# Shaping a minibinder against a lipocalin-like domain

The target was a lipocalin-like domain-containing protein from Pseudomonadota.

Target sequence: MSISKGNSFLGRWKLESCVGNSGGIHIYPIGSEPFGMLTYTEQYMMVFIASGKRTQFSTEDIRAIPSEQIVADFPKFETYCGHYDVNHDKNIVTHFIENSKVPNQIGTEFRRYFSFEYDKLILKSTDGIFLNGESWLFELIWNREE

Starting binder sequence: SETPLQKLISLYIRFRLFANNDIPLDFLEDLIDDVVKNDLDDDPEAILEAAEEIAEEYAKRYSEDDAKKIFAVVEQIKEILE

Backbone model:
Amino acid sequence: MSISKGNSFLGRWKLESCVGNSGGIHIYPIGSEPFGMLTYTEQYMMVFIASGKRTQFSTEDIRAIPSEQIVADFPKFETYCGHYDVNHDKNIVTHFIENSKVPNQIGTEFRRYFSFEYDKLILKSTDGIFLNGESWLFELIWNREE
Amino acid sequence: SETPLQKLISLYIRFRLFANNDIPLDFLEDLIDDVVKNDLDDDPEAILEAAEEIAEEYAKRYSEDDAKKIFAVVEQIKEILE
């Protein structure tokens, strides 16, 4: 395990931003005011991320929610948990998914480049998403809340 | 601020990262390709017309339940282009 002295990941983090970039052009897949909570313990992590623009369902009866509203809301949030490993030589944190909103993610892994700047944790995509002739890279900035 | 095309790309990315659902992704890729090829990125009404036309073609290929997913995406496109 290549955890640095005093494991800088430990604690609770609040999402500041999620920004995609290609050639200096910025997009905001979950809006300009996203919500996010990220927690690392010594062995485990969990995260919840949501768009700032979520429409309430038309009914409070969860058994009667129209299916089109569920479909529309499904891509507006993400949540998963599991254990993690830190590679300080490559500045990569790997999240090993033990459970997720998307069941197909269980047993997979998500890798992120990381850096620490003041009280911020910056997590970046390791691979680009190719679309419209360009590659899009994503950066999430997290503020420590402890 | 995002342009209409950038808003479509943002919507595609949201589905790619948070839902990973092939049918909406395929539809949005086709729409984005059409918007670029026909230079529609400054014309929200033309984009919505293209989205509705492509959605109707997709509906012919899928079950009624799966076609509803495509039309739900069209409604989201209307929302982001307002």

Nothing was measured in a laboratory: every structure and every effect on binding was a computed prediction.

## Helix 1 and the loop before it

Here p.Gln6Glu and p.Ile13Phe together raised predicted binding. In binder helix 1, Ile13 had rested against target Pro29, Ile129 and Phe138. Phenylalanine kept these partners and also reached target Ile27, Leu131 and Trp136, while binder Ile9 took up the Ile27 contact that position 6 gave up. Fuller coverage of this hydrophobic patch was the likely benefit, although neither mutation was tested alone. This mutant became the working design.

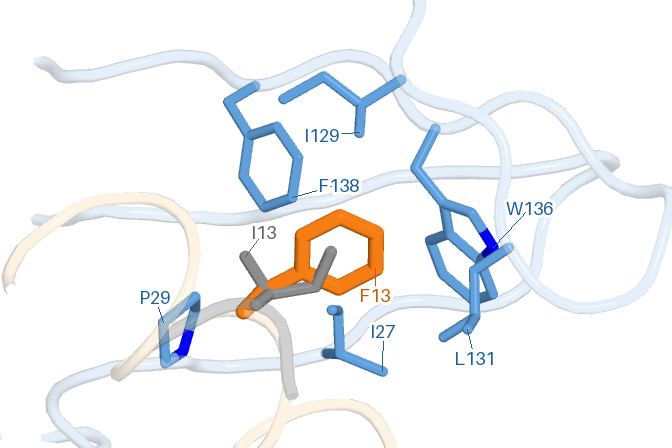
The p.Ile13Phe site, with the old side chain in gray, the new one in orange and target residues, including Ile27, Trp136 and Phe138, in blue. Only one of the repeated predictions is pictured each time, with dashes for its possible hydrogen bonds; the text counts only contacts that most of the models share.

Judged by the prediction, p.Glu2Gln made little difference to binding. This binder loop residue still lay against target Tyr28, but its hydrogen bond moved from the backbone of Tyr28 to that of target His26, apparently an even trade. Glu2 was retained.

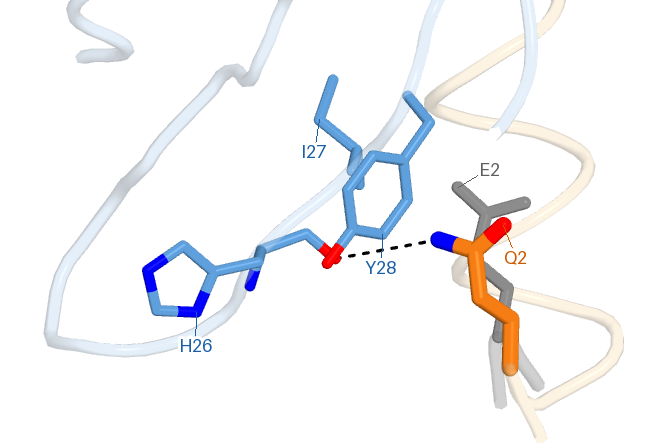
Binder p.Glu2Gln beside target His26, Ile27 and Tyr28.

For p.Phe13Val with p.Glu79Ala, the model expected binding to fall sharply. The mutant could not be placed reliably on the target, so its contacts were unknown. Binder Glu79, in helix 4, had only grazed target Thr55 and Lys76, which made loss of the well-embedded Phe13 ring the more probable cause. Neither mutation was kept.

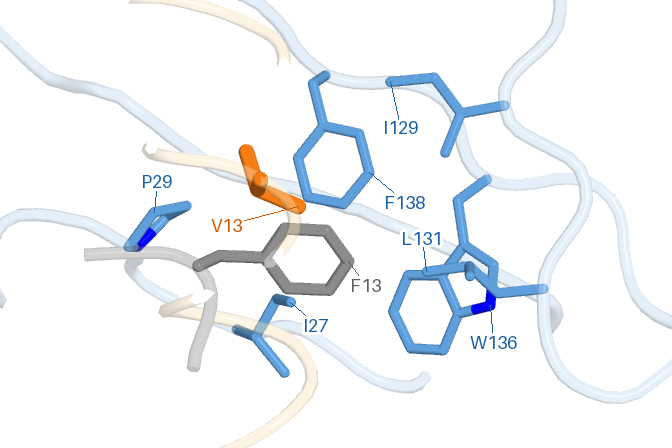
Binder p.Phe13Val among target Ile27, Pro29, Leu131 and Phe138.

Here p.Ala19Met and p.Gln76Ile lowered predicted binding and were set aside. In binder helix 1, methionine touched target Phe74 and Pro75, as alanine had. In helix 4, isoleucine stayed against target Ala72 but could not reproduce glutamine's hydrogen bond to its backbone. The backbone hydrogen bond from binder Phe18 to target Lys101 also disappeared, and either loss could have contributed.

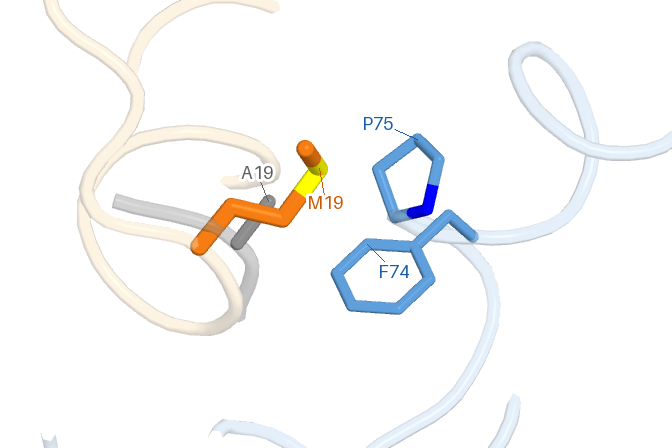
Binder p.Ala19Met beside target Phe74 and Pro75.

As modelled, p.Arg14Gln was a gain for binding. Both helix 1 side chains hydrogen-bonded to the backbone of target Pro29 and lay against target Pro75 and Lys76. Arginine, however, held its positive charge close to that of Lys76. Neutral glutamine probably relieved the repulsion while preserving the bond, and it entered the working design.

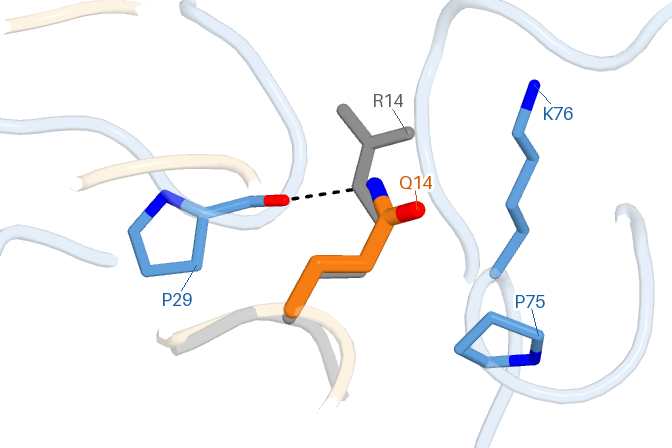
Binder p.Arg14Gln with target Pro29, Pro75 and Lys76.

For p.Phe18Val, the model expected binding to drop steeply. In binder helix 1, Phe18 had contacted target Ile30, Pro75 and Glu78 and made a backbone hydrogen bond to Lys101. Valine reached only target Phe74 and Pro75, and the adjacent binder residues Leu17 and Ala19 lost contacts too. The short, branched side chain appeared to unseat this whole stretch, and Phe18 stayed.

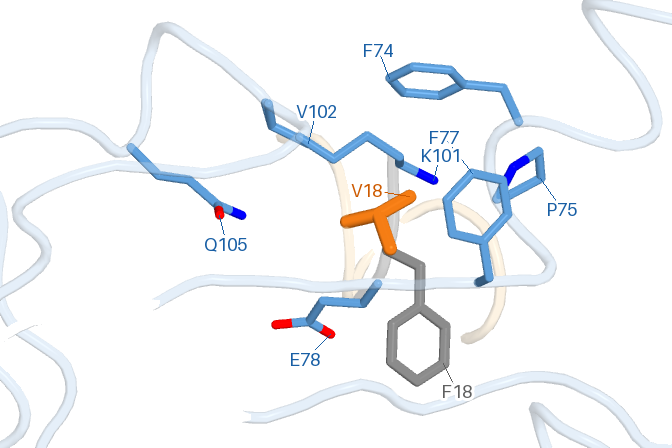
Binder p.Phe18Val near target Phe74, Pro75, Glu78 and Lys101.

Here p.Glu2Gln, now in a binder carrying Gln14, kept predicted binding steady. The loop's hydrogen bond again moved from the backbone of target Tyr28 to that of His26, and binder Gln14 added packing against target Pro29. The charge at position 2 seemed dispensable, and the working design was unchanged.

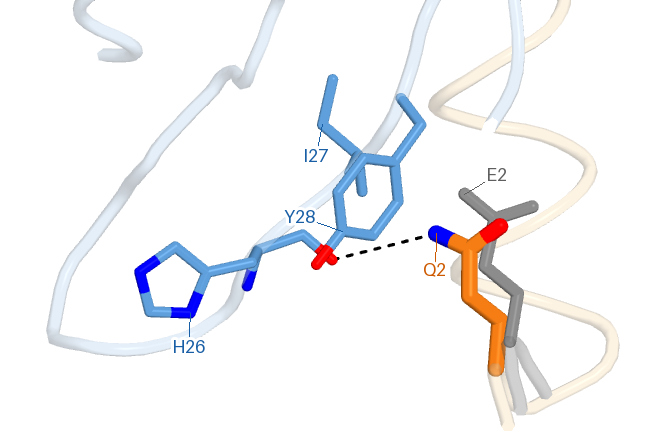
Binder p.Glu2Gln with target His26, Ile27 and Tyr28.

On the computed evidence, p.Phe18Met was a loss for binding and was not adopted. Methionine preserved all of phenylalanine's contacts and added target Ile49 and Phe77, so the contacts did not explain the result. A rigid, flat ring may have suited the site better than a flexible chain, which gives up more freedom on binding.

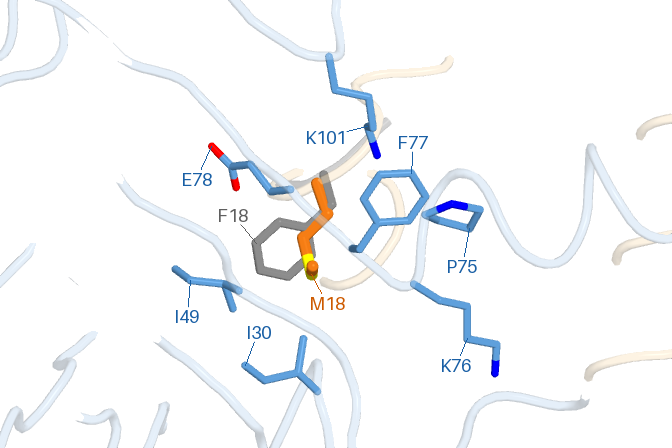
Binder p.Phe18Met among target Ile30, Ile49, Pro75 and Phe77.

For p.Phe13Ile with p.Phe15Tyr, binding was expected to fall a long way. Isoleucine no longer reached target Ile27, Leu131 or Trp136, whereas tyrosine, also in helix 1, kept the contact with target Pro75. Binder Ile9 lost target Ile27, and target Tyr28 lost both its packing with binder Glu2 and its hydrogen bond with binder Ser10. The pattern pointed to position 13, although an effect of the tyrosine hydroxyl could not be excluded. Both phenylalanines were retained.

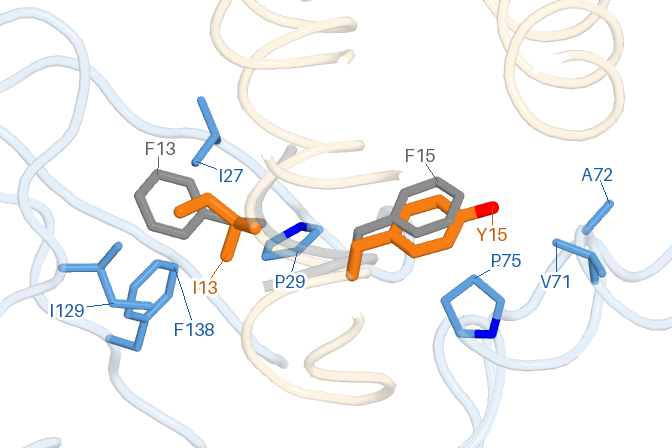
Binder p.Phe13Ile and p.Phe15Tyr with target Ile27, Pro29, Pro75 and Phe138.

## Helix 1 and the contacts from helices 2 and 4

Here p.Leu17Val and p.Glu29Asp greatly lowered predicted binding. In binder helix 1, Leu17 had pressed against target Pro29 and Phe138, but valine merely brushed target Glu78. In helix 2, aspartate scarcely reached target Leu131, where the longer glutamate had rested. Both shortenings probably loosened the packing, in unknown proportions, and the pair was discarded.

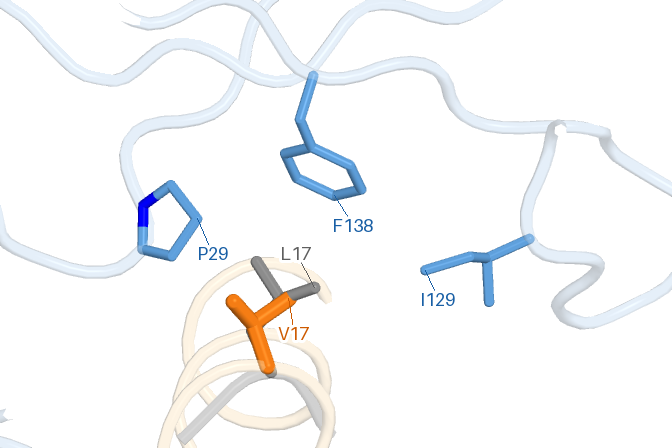
Binder p.Leu17Val near target Pro29, Ile129 and Phe138.

By the model's account, p.Ile9Ala with p.Asp33Glu was a heavy loss for binding. No dependable bound structure emerged, and neither mutation was kept. In binder helix 1, Ile9 had covered target Ile27, Leu131 and Trp136, while Asp33 in helix 2 had only skimmed target Asn132. The likelier cause was that alanine's methyl group could not span the hydrophobic patch.

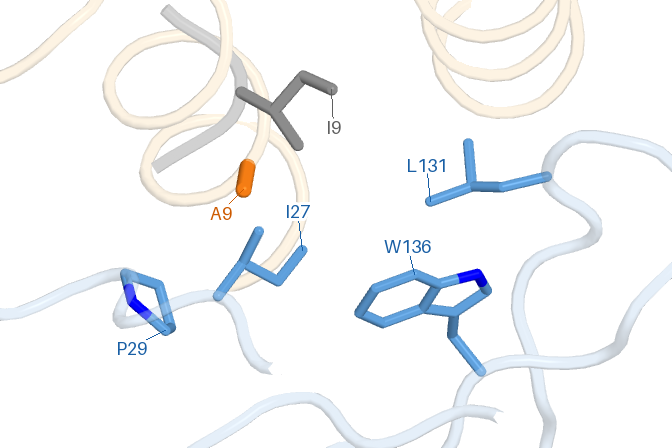
Binder p.Ile9Ala with target Ile27, Pro29, Leu131 and Trp136.

For p.Gln76Phe, the model expected binding to fall. This helix 4 residue exchanged its contact with target Ala72 for one with target Lys76, and binder Ile32 gained target Leu131. These shifts offered no clear explanation, but a preference for a polar side chain would fit both this mutant and the earlier one containing p.Gln76Ile. Glutamine remained.

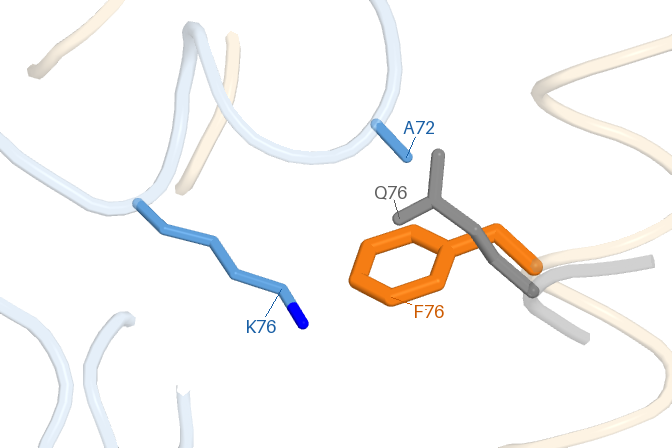
Binder p.Gln76Phe beside target Ala72 and Lys76.

Here p.Ala19Phe reduced predicted binding and was dropped. Like methionine before it, the ring found only alanine's existing partners, target Phe74 and Pro75. The helix probably approached the target too closely at this point to accommodate extra bulk comfortably.

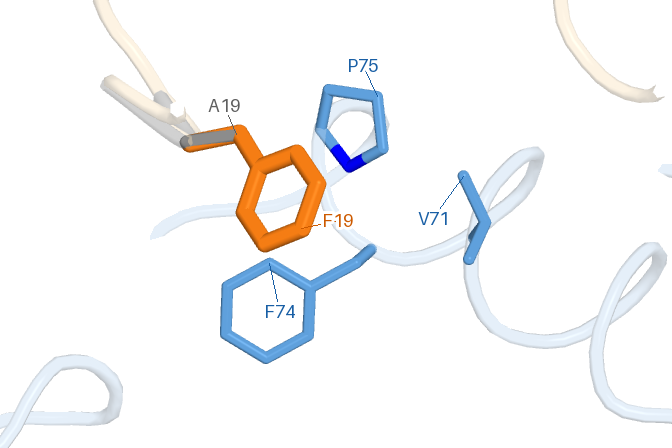
Binder p.Ala19Phe near target Val71, Phe74 and Pro75.

As computed, p.Gln14Phe was a severe loss for binding, and the binder's placement became uncertain. Glutamine had fitted against target Pro75 and Lys76 while bonding to the backbone of target Pro29. Arginine had also made that bond, but a phenyl ring could not, and it may have crowded the site as well. Gln14 was kept.

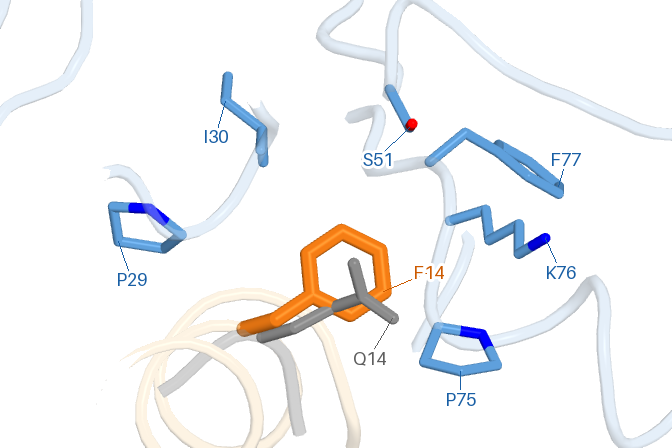
Binder p.Gln14Phe among target Pro29, Ile30, Pro75 and Lys76.

For p.Lys68Ile, the model expected binding to rise. In binder helix 4, lysine had made no lasting contact with the target, whereas isoleucine settled against Ser67 and Glu68 of a target helix. Binder Ala72 also met target Val71, and binder Gln76 formed a hydrogen bond to target Lys76. The compact nonpolar side chain seemed to help seat helix 4 over several turns, and it joined the working design.

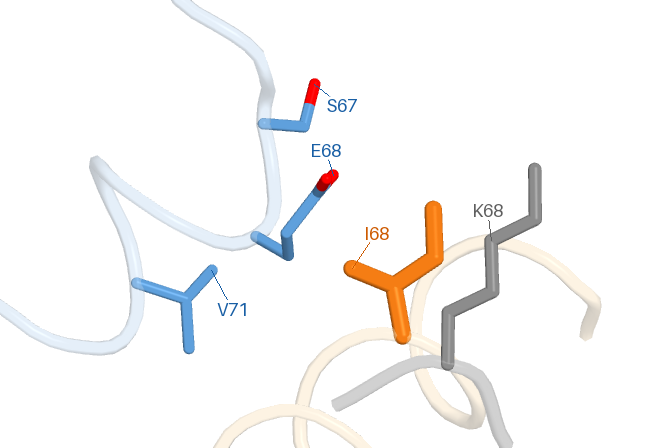
Binder p.Lys68Ile with target Ser67, Glu68 and Val71.

## Positions along helices 2 and 4

Here p.Pro24Val and p.Ile77Val left predicted binding about level. Neither binder position, in helices 2 and 4 respectively, engaged the target consistently before or after. Elsewhere, binder Gln14 gained target Lys76 and binder Glu6 lost target Ile27, with no evident net effect. The pair was not carried forward.

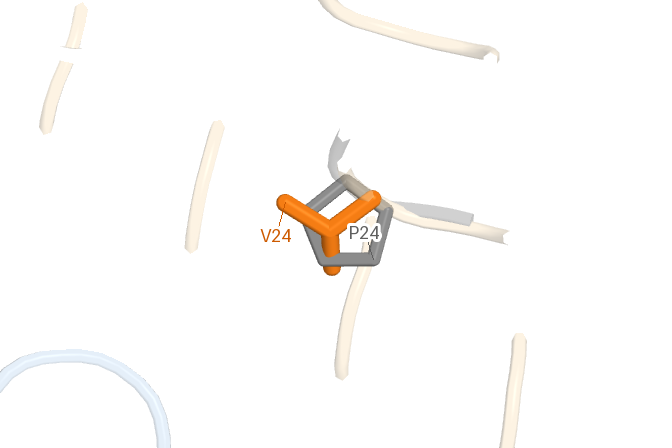
Binder p.Pro24Val, with no target residue near enough to draw.

In the model's view, p.Asp30Ser was neutral for binding. Neither side chain at this helix 2 position held a stable contact with the target, which probably explained why removing the charge mattered so little. The working design kept Asp30.

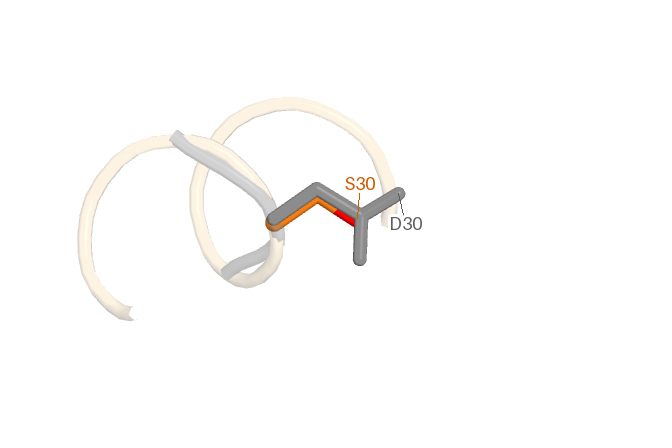
Binder p.Asp30Ser, with no target residue within drawing range.

## Helix 1 beside target Tyr28

For p.Ser10Asp, the model expected binding to fall sharply. Aspartate maintained serine's hydrogen bond to the backbone of target Tyr28, but binder Glu2 lost both its bond and its packing there, and binder Glu6 lost target Ile27. An extra negative charge near these two glutamates may have displaced them, so that preserving the local bond was not enough. Ser10 was retained.

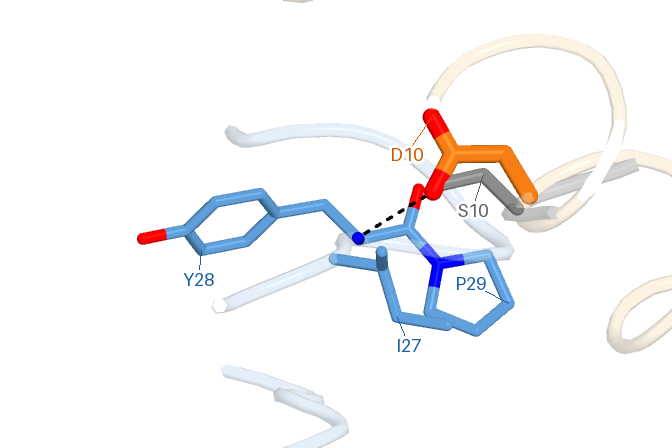
Binder p.Ser10Asp beside target Ile27, Tyr28 and Pro29.

## The whole interface

The best design carried p.Gln6Glu, p.Ile13Phe, p.Arg14Gln and p.Lys68Ile. It was predicted to bind far better than the starting binder, with a confidently modelled interface.

Final binder sequence: SETPLEKLISLYFQFRLFANNDIPLDFLEDLIDDVVKNDLDDDPEAILEAAEEIAEEYAKRYSEDDAIKIFAVVEQIKEILE

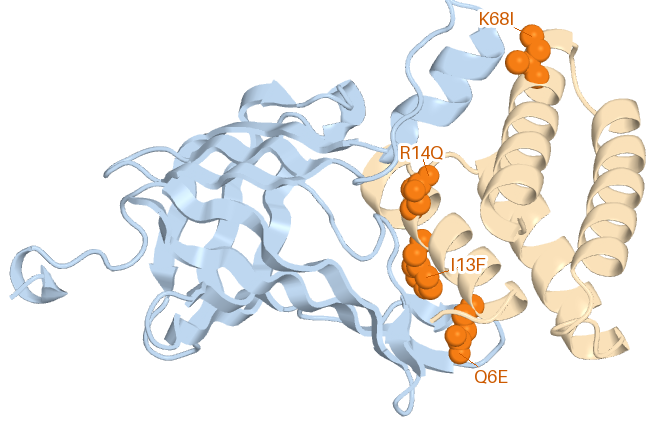
The final complex, with the target in pale blue, the binder in pale orange and side chains that differ from the start as orange spheres.

The predictions favored a binder whose helix 1 laid large hydrophobic side chains across the target. Binder Ile9, Phe13 and Leu17 covered the patch formed by target Ile27, Pro29, Ile129, Leu131, Trp136 and Phe138, although each was tested only alongside another mutation. The evidence for an aromatic ring at binder position 18 was more direct, since valine and methionine each fared worse alone.

Around this core, the predictions favored neutral hydrogen-bonding residues, binder Ser10 and Gln14, facing the target backbone, and a small alanine at position 19. In helix 4 they favored nonpolar Ile68 and polar Gln76. Binder positions 2, 24, 30 and 77 tolerated the mutations tried. The changes to avoid, on these predictions, were shortening the core side chains, adding bulk at position 19, placing negative charge at position 10 or positive charge at position 14, and making position 14 or 76 hydrophobic.